The target is a carboxymuconolactone decarboxylase-like domain-containing protein.

Target sequence: MTPDVPDRAALAQLAPRLARLAEETLFGDIWQRPTLSARERSLITLAILASLGWVQQLPWHIAFARQNGLSRDELEELFTHLAFYAGLPAAVTAVGYLPPREEVTPCR

Starting nanobody, numbered sequentially along its chain: QVQLVESGGGLVQPRGSLRLSCAASGFTVSSYNMSWYRQAPGKEREMVSTIRAYRGYTNYSDSVKGRFTISRDNAKNTVYLHMNSLKPEDTAVYYCNALMGSKEPWGQGTQVTVSS

Modelled complex:
């Protein structure tokens, strides 16, 4: 059983100053700057997390990337591309966190 | 127990309107990013709209921008999707979800059908 990353409410209770920095500076300032879109920032963030092996952070950031307009196919492509720069094991590990292809797969 | 229940779907004519509701229990909707997704037959589930915990910032897919509005009512612990100017391409099952750390609970979905 892998321990879960604290969600927003849990982090605010465990470490209120860290939670404020994440909400106000990271997500409220950096992620809001228009020079890179939220979509582009998600691609960068996921590539870093996967390459450095911070795999417990991947589920939240994969979901957030979808909220920022990235499709499952685009995320799969990101991790496939990553294999050639950070290694096949990092890419395969990251692909394991993608949701299944269930709803598009009645390929007969 | 965390639960999301969508409602408000139905059959509607083109250019019509619907309001979808997502009633949440077991958590506070303002504490998490809440999203609407949709899935048409033979297609991937796609993001429609998100309302963020942080200050209620909203985001919309390009295909619905200007036509759909996401909102939340914290007193009712409910998230809404107001859909206007509906098109046949909007026909799908609409799902609500919450981004809760590493977990992403989903509702069972509500069918929206826009007649052609």
């Amino acid at each position: 059983m892998t321990p879960d990353v604290p969600d927003r409410a849990a982090l605010a209770q465990l470490a209120p100053r860290l939670a404020r920095l994440a909400e106000e500076t990271l997500f409220g300032d950096i992620w809001q700057r228009p020079t890179l879109s939220a979509r582009e920032r998600s691609l960068i963030t996921l590539a870093i997390l996967a390459s450095l092996g911070w795999v417990q952070q991947l589920p939240w950031h994969i979901a957030f990337a979808r909220q920022n307009g990235l499709s499952r196919d685009e995320l799969e492509e990101l991790f496939t591309h990553l294999a050639f720069y950070a290694g096949l094991p990092a890419a395969v590990t990251a692909v394991g966190y993608l949701p299944p292809r269930e709803e598009v797969t009645p390929c007969r | 127990q965390v639960q999301l229940v969508e409602s408000g779907g139905g059959l509607v004519q083109p250019r019509g309107s619907l309001r979808l509701s997502c009633a949440a229990s077991g958590f506070t909707v303002s504490s998490y990013n809440m999203s609407w997704y949709r899935q048409a037959p033979g297609k991937e589930r796609e993001m429609v709209s998100t309302i963020r915990a942080y200050r209620g910032y909203t985001n919309y897919s390009d295909s619905v921008k200007g036509r759909f509005t996401i909102s939340r009512d914290n007193a009712k612990n409910t998230v809404y999707l107001h859909m206007n100017s509906l098109k046949p391409e909007d026909t799908a099952v609409y799902y609500c979800n919450a981004l809760m750390g590493s977990k992403e609970p989903w509702g069972q979905g509500t069918q929206v059908t826009v007649s052609s």

Every structure and outcome here comes from computational prediction, and none was measured in a lab.

The first variant swaps the binder's Arg52 to Gln in CDR2, and predicted binding is stronger. Arginine lies against the target's Phe27 and Phe64, while the shorter, neutral glutamine keeps only Phe64. This aromatic patch may prefer an uncharged neighbor. Elsewhere, the binder's Gln39 gains a hydrogen bond to target Glu102, and its Glu104 settles against target Ala63. This variant becomes the working design.

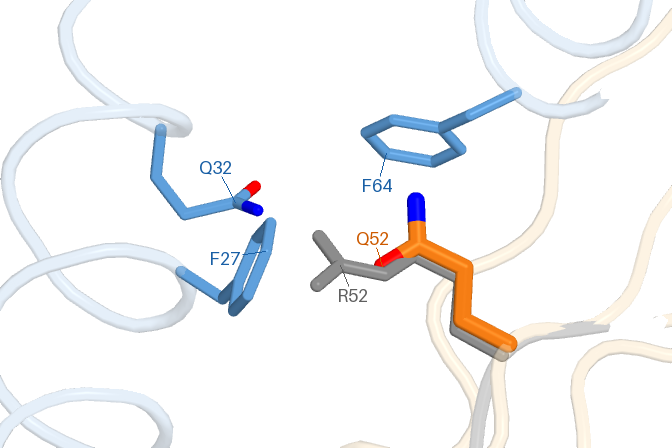
Arg52 to Gln near target Phe27, Gln32 and Phe64, with the old side chain in gray, the new one in orange and the target's residues in blue. In every panel, a dashed line is a polar contact in that particular model; some don't hold up in repeat predictions, and the text doesn't count them.

Next door, Ala53 to Lys scores below the working design. Alanine rests against the target's Arg8. Lysine forms a salt bridge with target Glu23, but it also brings a positive charge close to Arg8, and the binder's Gln52 loses touch with Phe64. Those costs may outweigh the new charge pair.

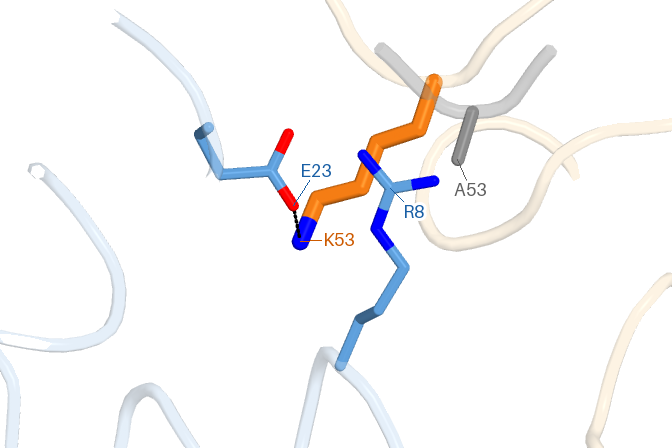
Ala53 to Lys, with target Arg8 and Glu23.

With Glu104 to Ile in CDR3, computed binding goes down sharply. The glutamate sits against the target's Ala63, which might seem a welcoming spot for a hydrophobic side chain. Yet the variant cannot be placed on the target with confidence, and the small contact at stake does not explain so large a loss.

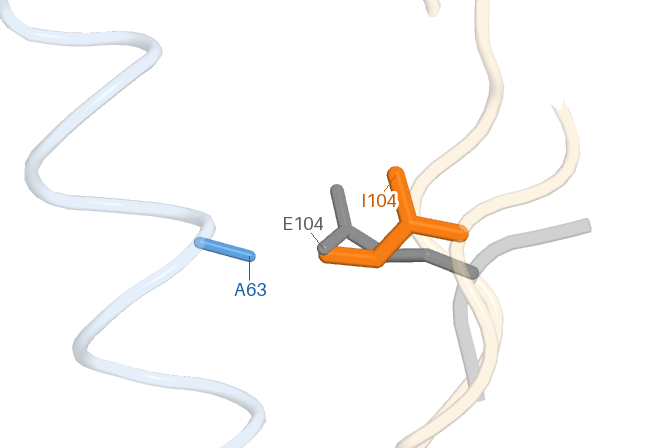
Glu104 to Ile, with target Ala63.

Two CDR2 swaps together, Tyr54 to Phe and Tyr57 to Asn, rank worse. Tyr54 spans the target's Glu23, Glu24 and Gly28, whereas Phe54 reaches only Glu23. Asn57 still meets target Gln32, as the tyrosine did. The binder's Gln52 gains a hydrogen bond to Gln32, but its Gln39 and Glu104 lose their contacts. This pair alone cannot tell us which swap is responsible.

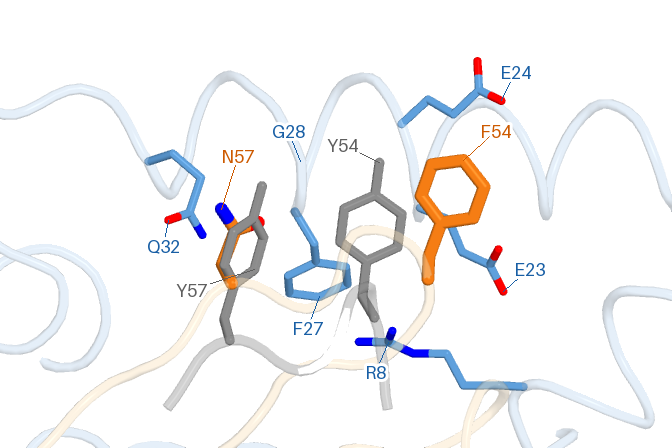
Tyr54 to Phe and Tyr57 to Asn, with target residues including Glu23, Glu24, Gly28 and Gln32.

Tyr57 to Ile, on its own, is predicted to bind worse. Isoleucine keeps the contact with target Gln32, but the binder's Thr50 leaves Gln67, Tyr54 leaves Gly28, and Gln39 loses its hydrogen bond. New contacts from CDR1 to the target's Arg8 and Ala9 apparently do not compensate. Since neither Asn nor Ile has helped, the broad ring at position 57 may help seat this loop.

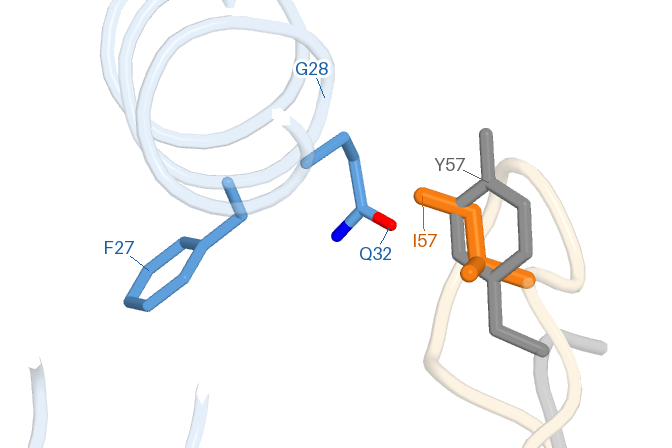
Tyr57 to Ile, with target Phe27, Gly28 and Gln32.

Swapping Asn59 to His in CDR2 makes predicted binding weaker. The asparagine hydrogen-bonds to the backbone of the target's Gln67. Histidine loses that bond and only grazes target Gln32, while the binder's Gln52 slips off Phe64. A backbone partner demands precise geometry, which the small amide probably supplies better than a ring.

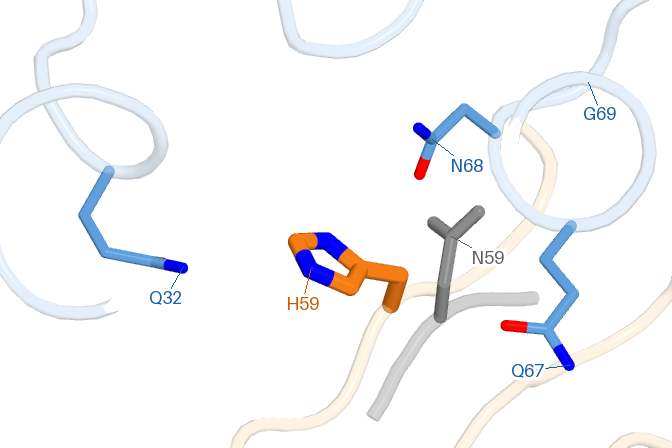
Asn59 to His, with target Gln32, Gln67, Asn68 and Gly69.

Glu104 to Leu ranks far worse. As with isoleucine, no reliable arrangement of the complex emerges to show what replaces the contact with target Ala63. The similar result from both hydrophobic residues suggests that glutamate's charge or polarity matters, perhaps for the shape of CDR3.

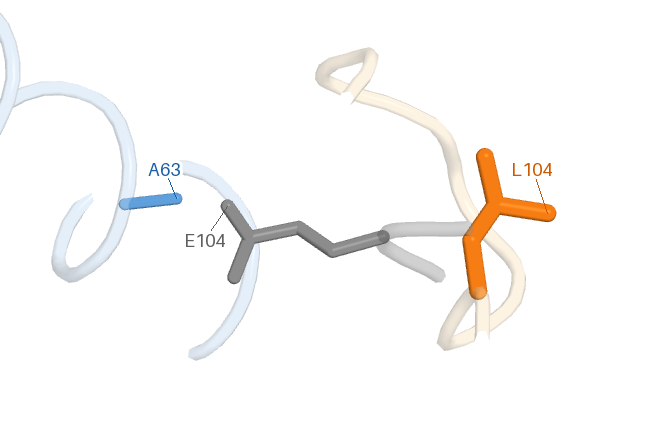
Glu104 to Leu, laid onto the earlier design's pose beside target Ala63.

Combining Gln52 to Met with Tyr54 to Gly leaves computed binding about level. Methionine adds target Phe27 to the Phe64 contact, a natural match for a flexible hydrophobic side chain. Glycine gives up the tyrosine's packing and merely brushes Arg8 and Glu23. The hydrogen bond to the target's Gln67 backbone passes from the binder's Asn59 to Thr50. Gains and losses may cancel, and the working design stays as it is.

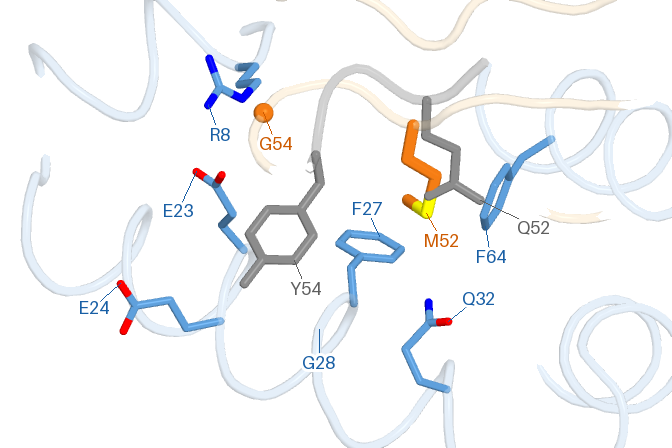
Gln52 to Met and Tyr54 to Gly, with target residues including Glu23, Phe27 and Phe64.

Pairing Tyr54 to Gly with Leu99 to Gln in CDR3 scores far below the working design. Leu99 normally nestles against the target's Trp60, Ala63 and Phe64, and this variant has no dependable docked position. Because Gly54 was tolerated alongside Met52, suspicion falls on putting a polar amide into that hydrophobic patch, though the Leu99 swap is not tested alone.

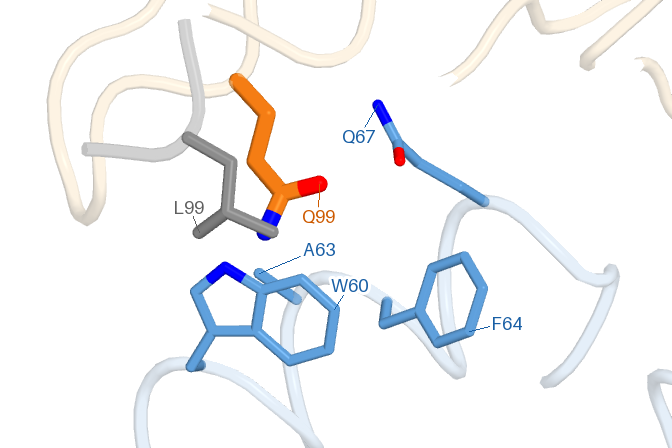
Leu99 to Gln, with target Trp60, Ala63, Phe64 and Gln67.

For Thr50 to Leu in CDR2, predicted binding is much weaker. Threonine lies against the target's Gln67, a residue also contacted by the binder's Asn33, Ser35, Met47 and Asn59. The leucine variant yields no trustworthy complex to inspect, but a larger side chain plausibly overfills this busy spot.

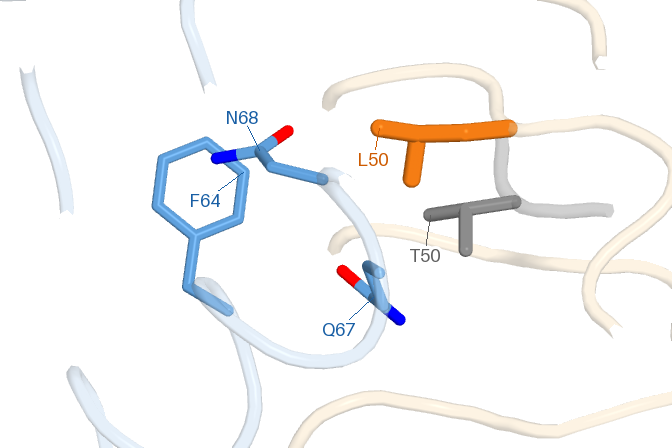
Thr50 to Leu, with target Phe64, Gln67 and Asn68.

Ala53 to Leu ranks worse. Leucine still leans on the target's Arg8, but its neighbors shift: the binder's Tyr54 trades Gly28 for Phe27, and Tyr57 hydrogen-bonds to the Gly28 backbone. Glu104 also loses target Ala63. Taken with the lysine result, this suggests that position 53 suits a small residue.

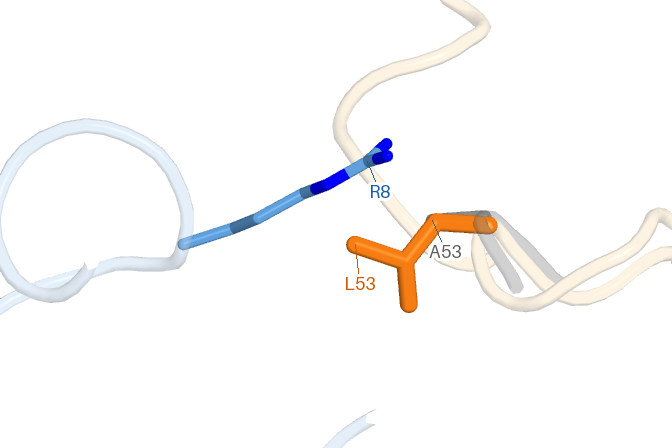
Ala53 to Leu, with target Arg8.

In CDR1, Ser35 to Gly sends computed binding far down. The serine's hydroxyl hydrogen-bonds to the target's Gln67, and glycine has no side chain to do that job. The prediction no longer settles on a convincing complex, consistent with this bond being an anchor.

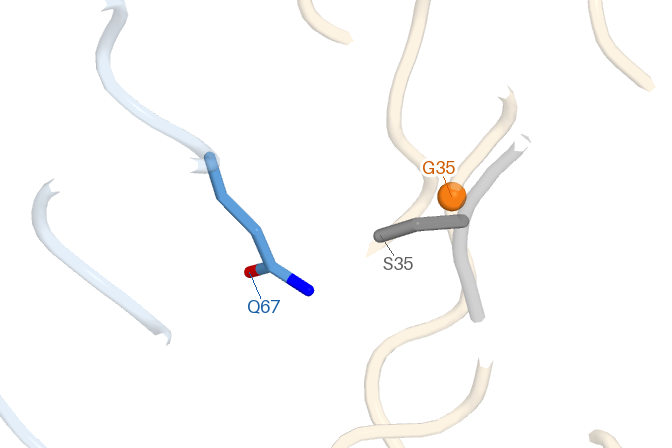
Ser35 to Gly, with target Gln67.

Ser35 to Leu is predicted to bind far worse. Leucine adds bulk but cannot make the side-chain hydrogen bond to target Gln67, and again the binder's placement is uncertain. With both a smaller and a larger replacement faring badly, the missing hydroxyl is the simplest shared explanation.

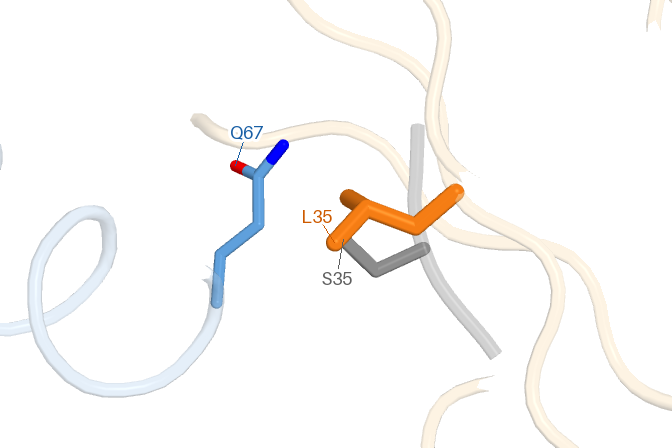
Ser35 to Leu, with target Gln67.

A variant carrying Thr50 to Ala and, in CDR3, Ser102 to Met scores below the working design. Alanine still touches the target's Gln67 and methionine still touches its Pro59, while the binder's Glu104 comes away from Ala63. These modest changes do not clearly explain the drop, and neither swap can be singled out.

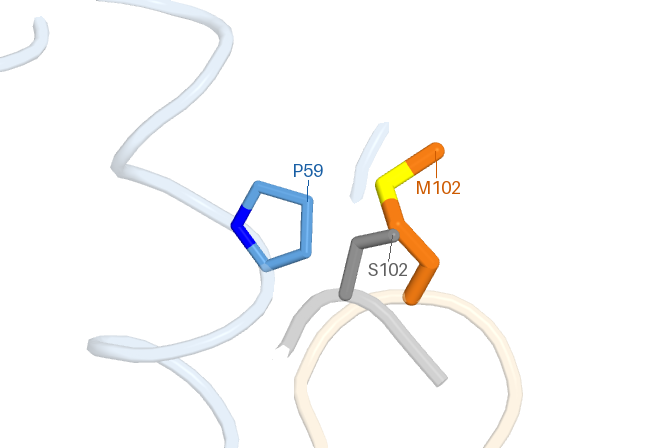
Ser102 to Met, with target Pro59.

Tyr54 to Phe, now alone, ranks about the same. Phenylalanine covers the target's Glu23, Glu24 and Gly28 just as tyrosine does, so the tyrosine's hydroxyl appears to add little. That also points to Asn57, or the combination, as the trouble in the earlier pair. The working design keeps Tyr54.

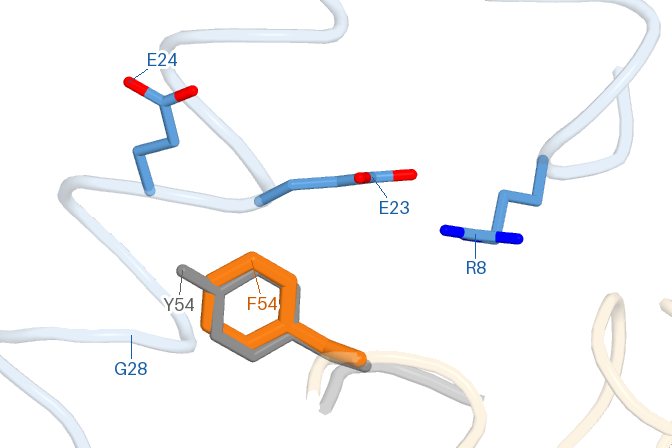
Tyr54 to Phe, with target Arg8, Glu23, Glu24 and Gly28.

With Tyr54 to Thr, predicted binding is much stronger. In place of a ring lying across the target's helix, the short threonine hydrogen-bonds to Glu23 and tucks against Phe27. Its hydroxyl suits the acid and its methyl suits the aromatic ring, a pairing that Tyr, Phe and Gly did not achieve here. In the framework, Gln39 loses its bond to target Glu102, and Glu44 moves away from the like-charged target Asp73. Thr54 joins the working design.

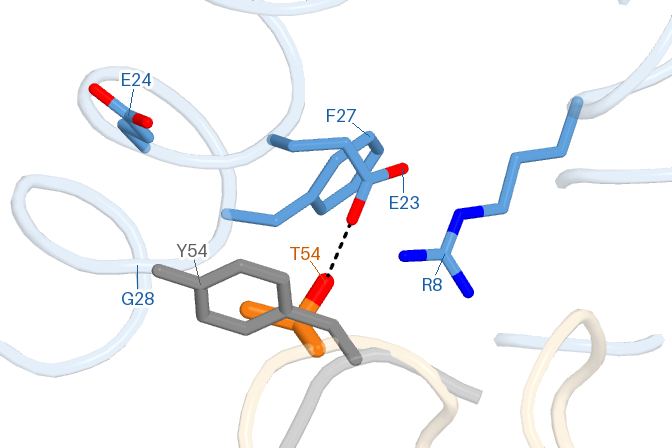
Tyr54 to Thr, with target residues including Glu23 and Phe27.

In CDR3, Gly101 to Ser together with Ser102 to Asn makes computed binding go up. Glycine only skims the target's Asp7 and Trp60, whereas Ser101 sits against Val5 and Asp7 and hydrogen-bonds to the Pro6 backbone. Position 102 exchanges its contact with target Pro59 for a hydrogen bond to the Val5 backbone. Small polar side chains seem well suited to this N-terminal loop's available backbone groups, though the credit belongs to the pair. The Gln39 bond returns, as does Glu44's proximity to Asp73, and both swaps are kept.

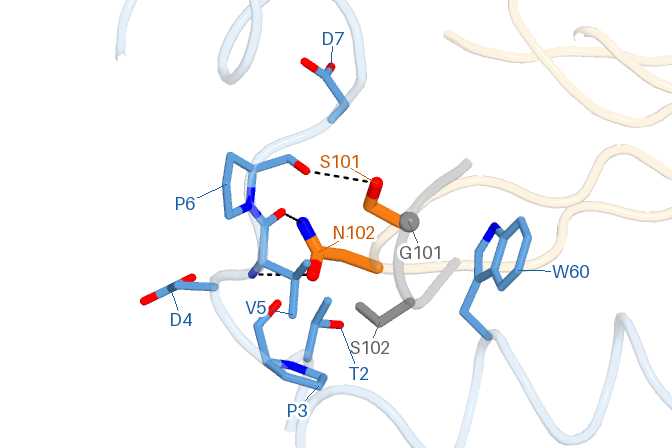
Gly101 to Ser and Ser102 to Asn, with target residues including Val5, Pro6, Asp7 and Trp60.

The best design overall carries Arg52 to Gln, Tyr54 to Thr, Gly101 to Ser and Ser102 to Asn. It ranks far better than the starting nanobody, and its interface is predicted with confidence.

Final sequence: QVQLVESGGGLVQPRGSLRLSCAASGFTVSSYNMSWYRQAPGKEREMVSTIQATRGYTNYSDSVKGRFTISRDNAKNTVYLHMNSLKPEDTAVYYCNALMSNKEPWGQGTQVTVSS

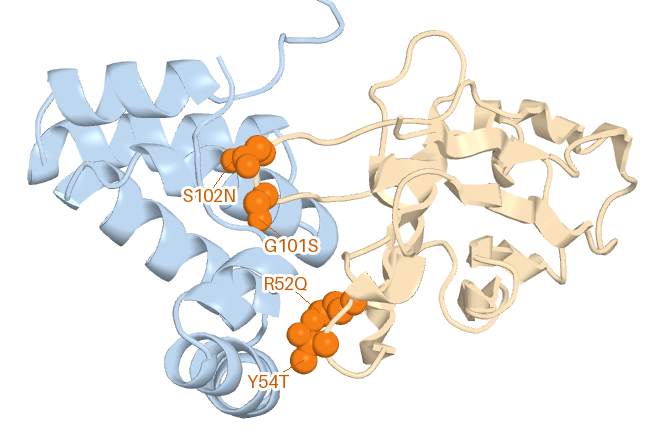
The final complex, with the target in pale blue, the binder in pale orange and the side chains that differ from the start as orange spheres.

The predictions favor a binder that surrounds the target's Gln67 with compact polar residues: Asn33 and Ser35 for hydrogen bonds, Asn59 for its backbone, and Thr50 alongside. Nearby, they favor hydrophobic Leu99 against the target's Trp60, Ala63 and Phe64, with neutral Gln52 preferred over arginine beside Phe64.

In the rest of CDR2, the preferred pattern is a small Ala53, a Thr54 that serves both target Glu23 and Phe27, and an aromatic Tyr57 against target Gln32. In CDR3, it is the polar pair Ser101 and Asn102, bonded to the backbone of the target's N-terminal loop.

The models argue against losing the hydroxyl at binder position 35, adding bulk at 50, 53 or 59, placing a positive charge beside target Arg8, and probably making position 99 polar. They also disfavor replacing Glu104 with a hydrophobic residue, even though it is not among the final design's main contacts.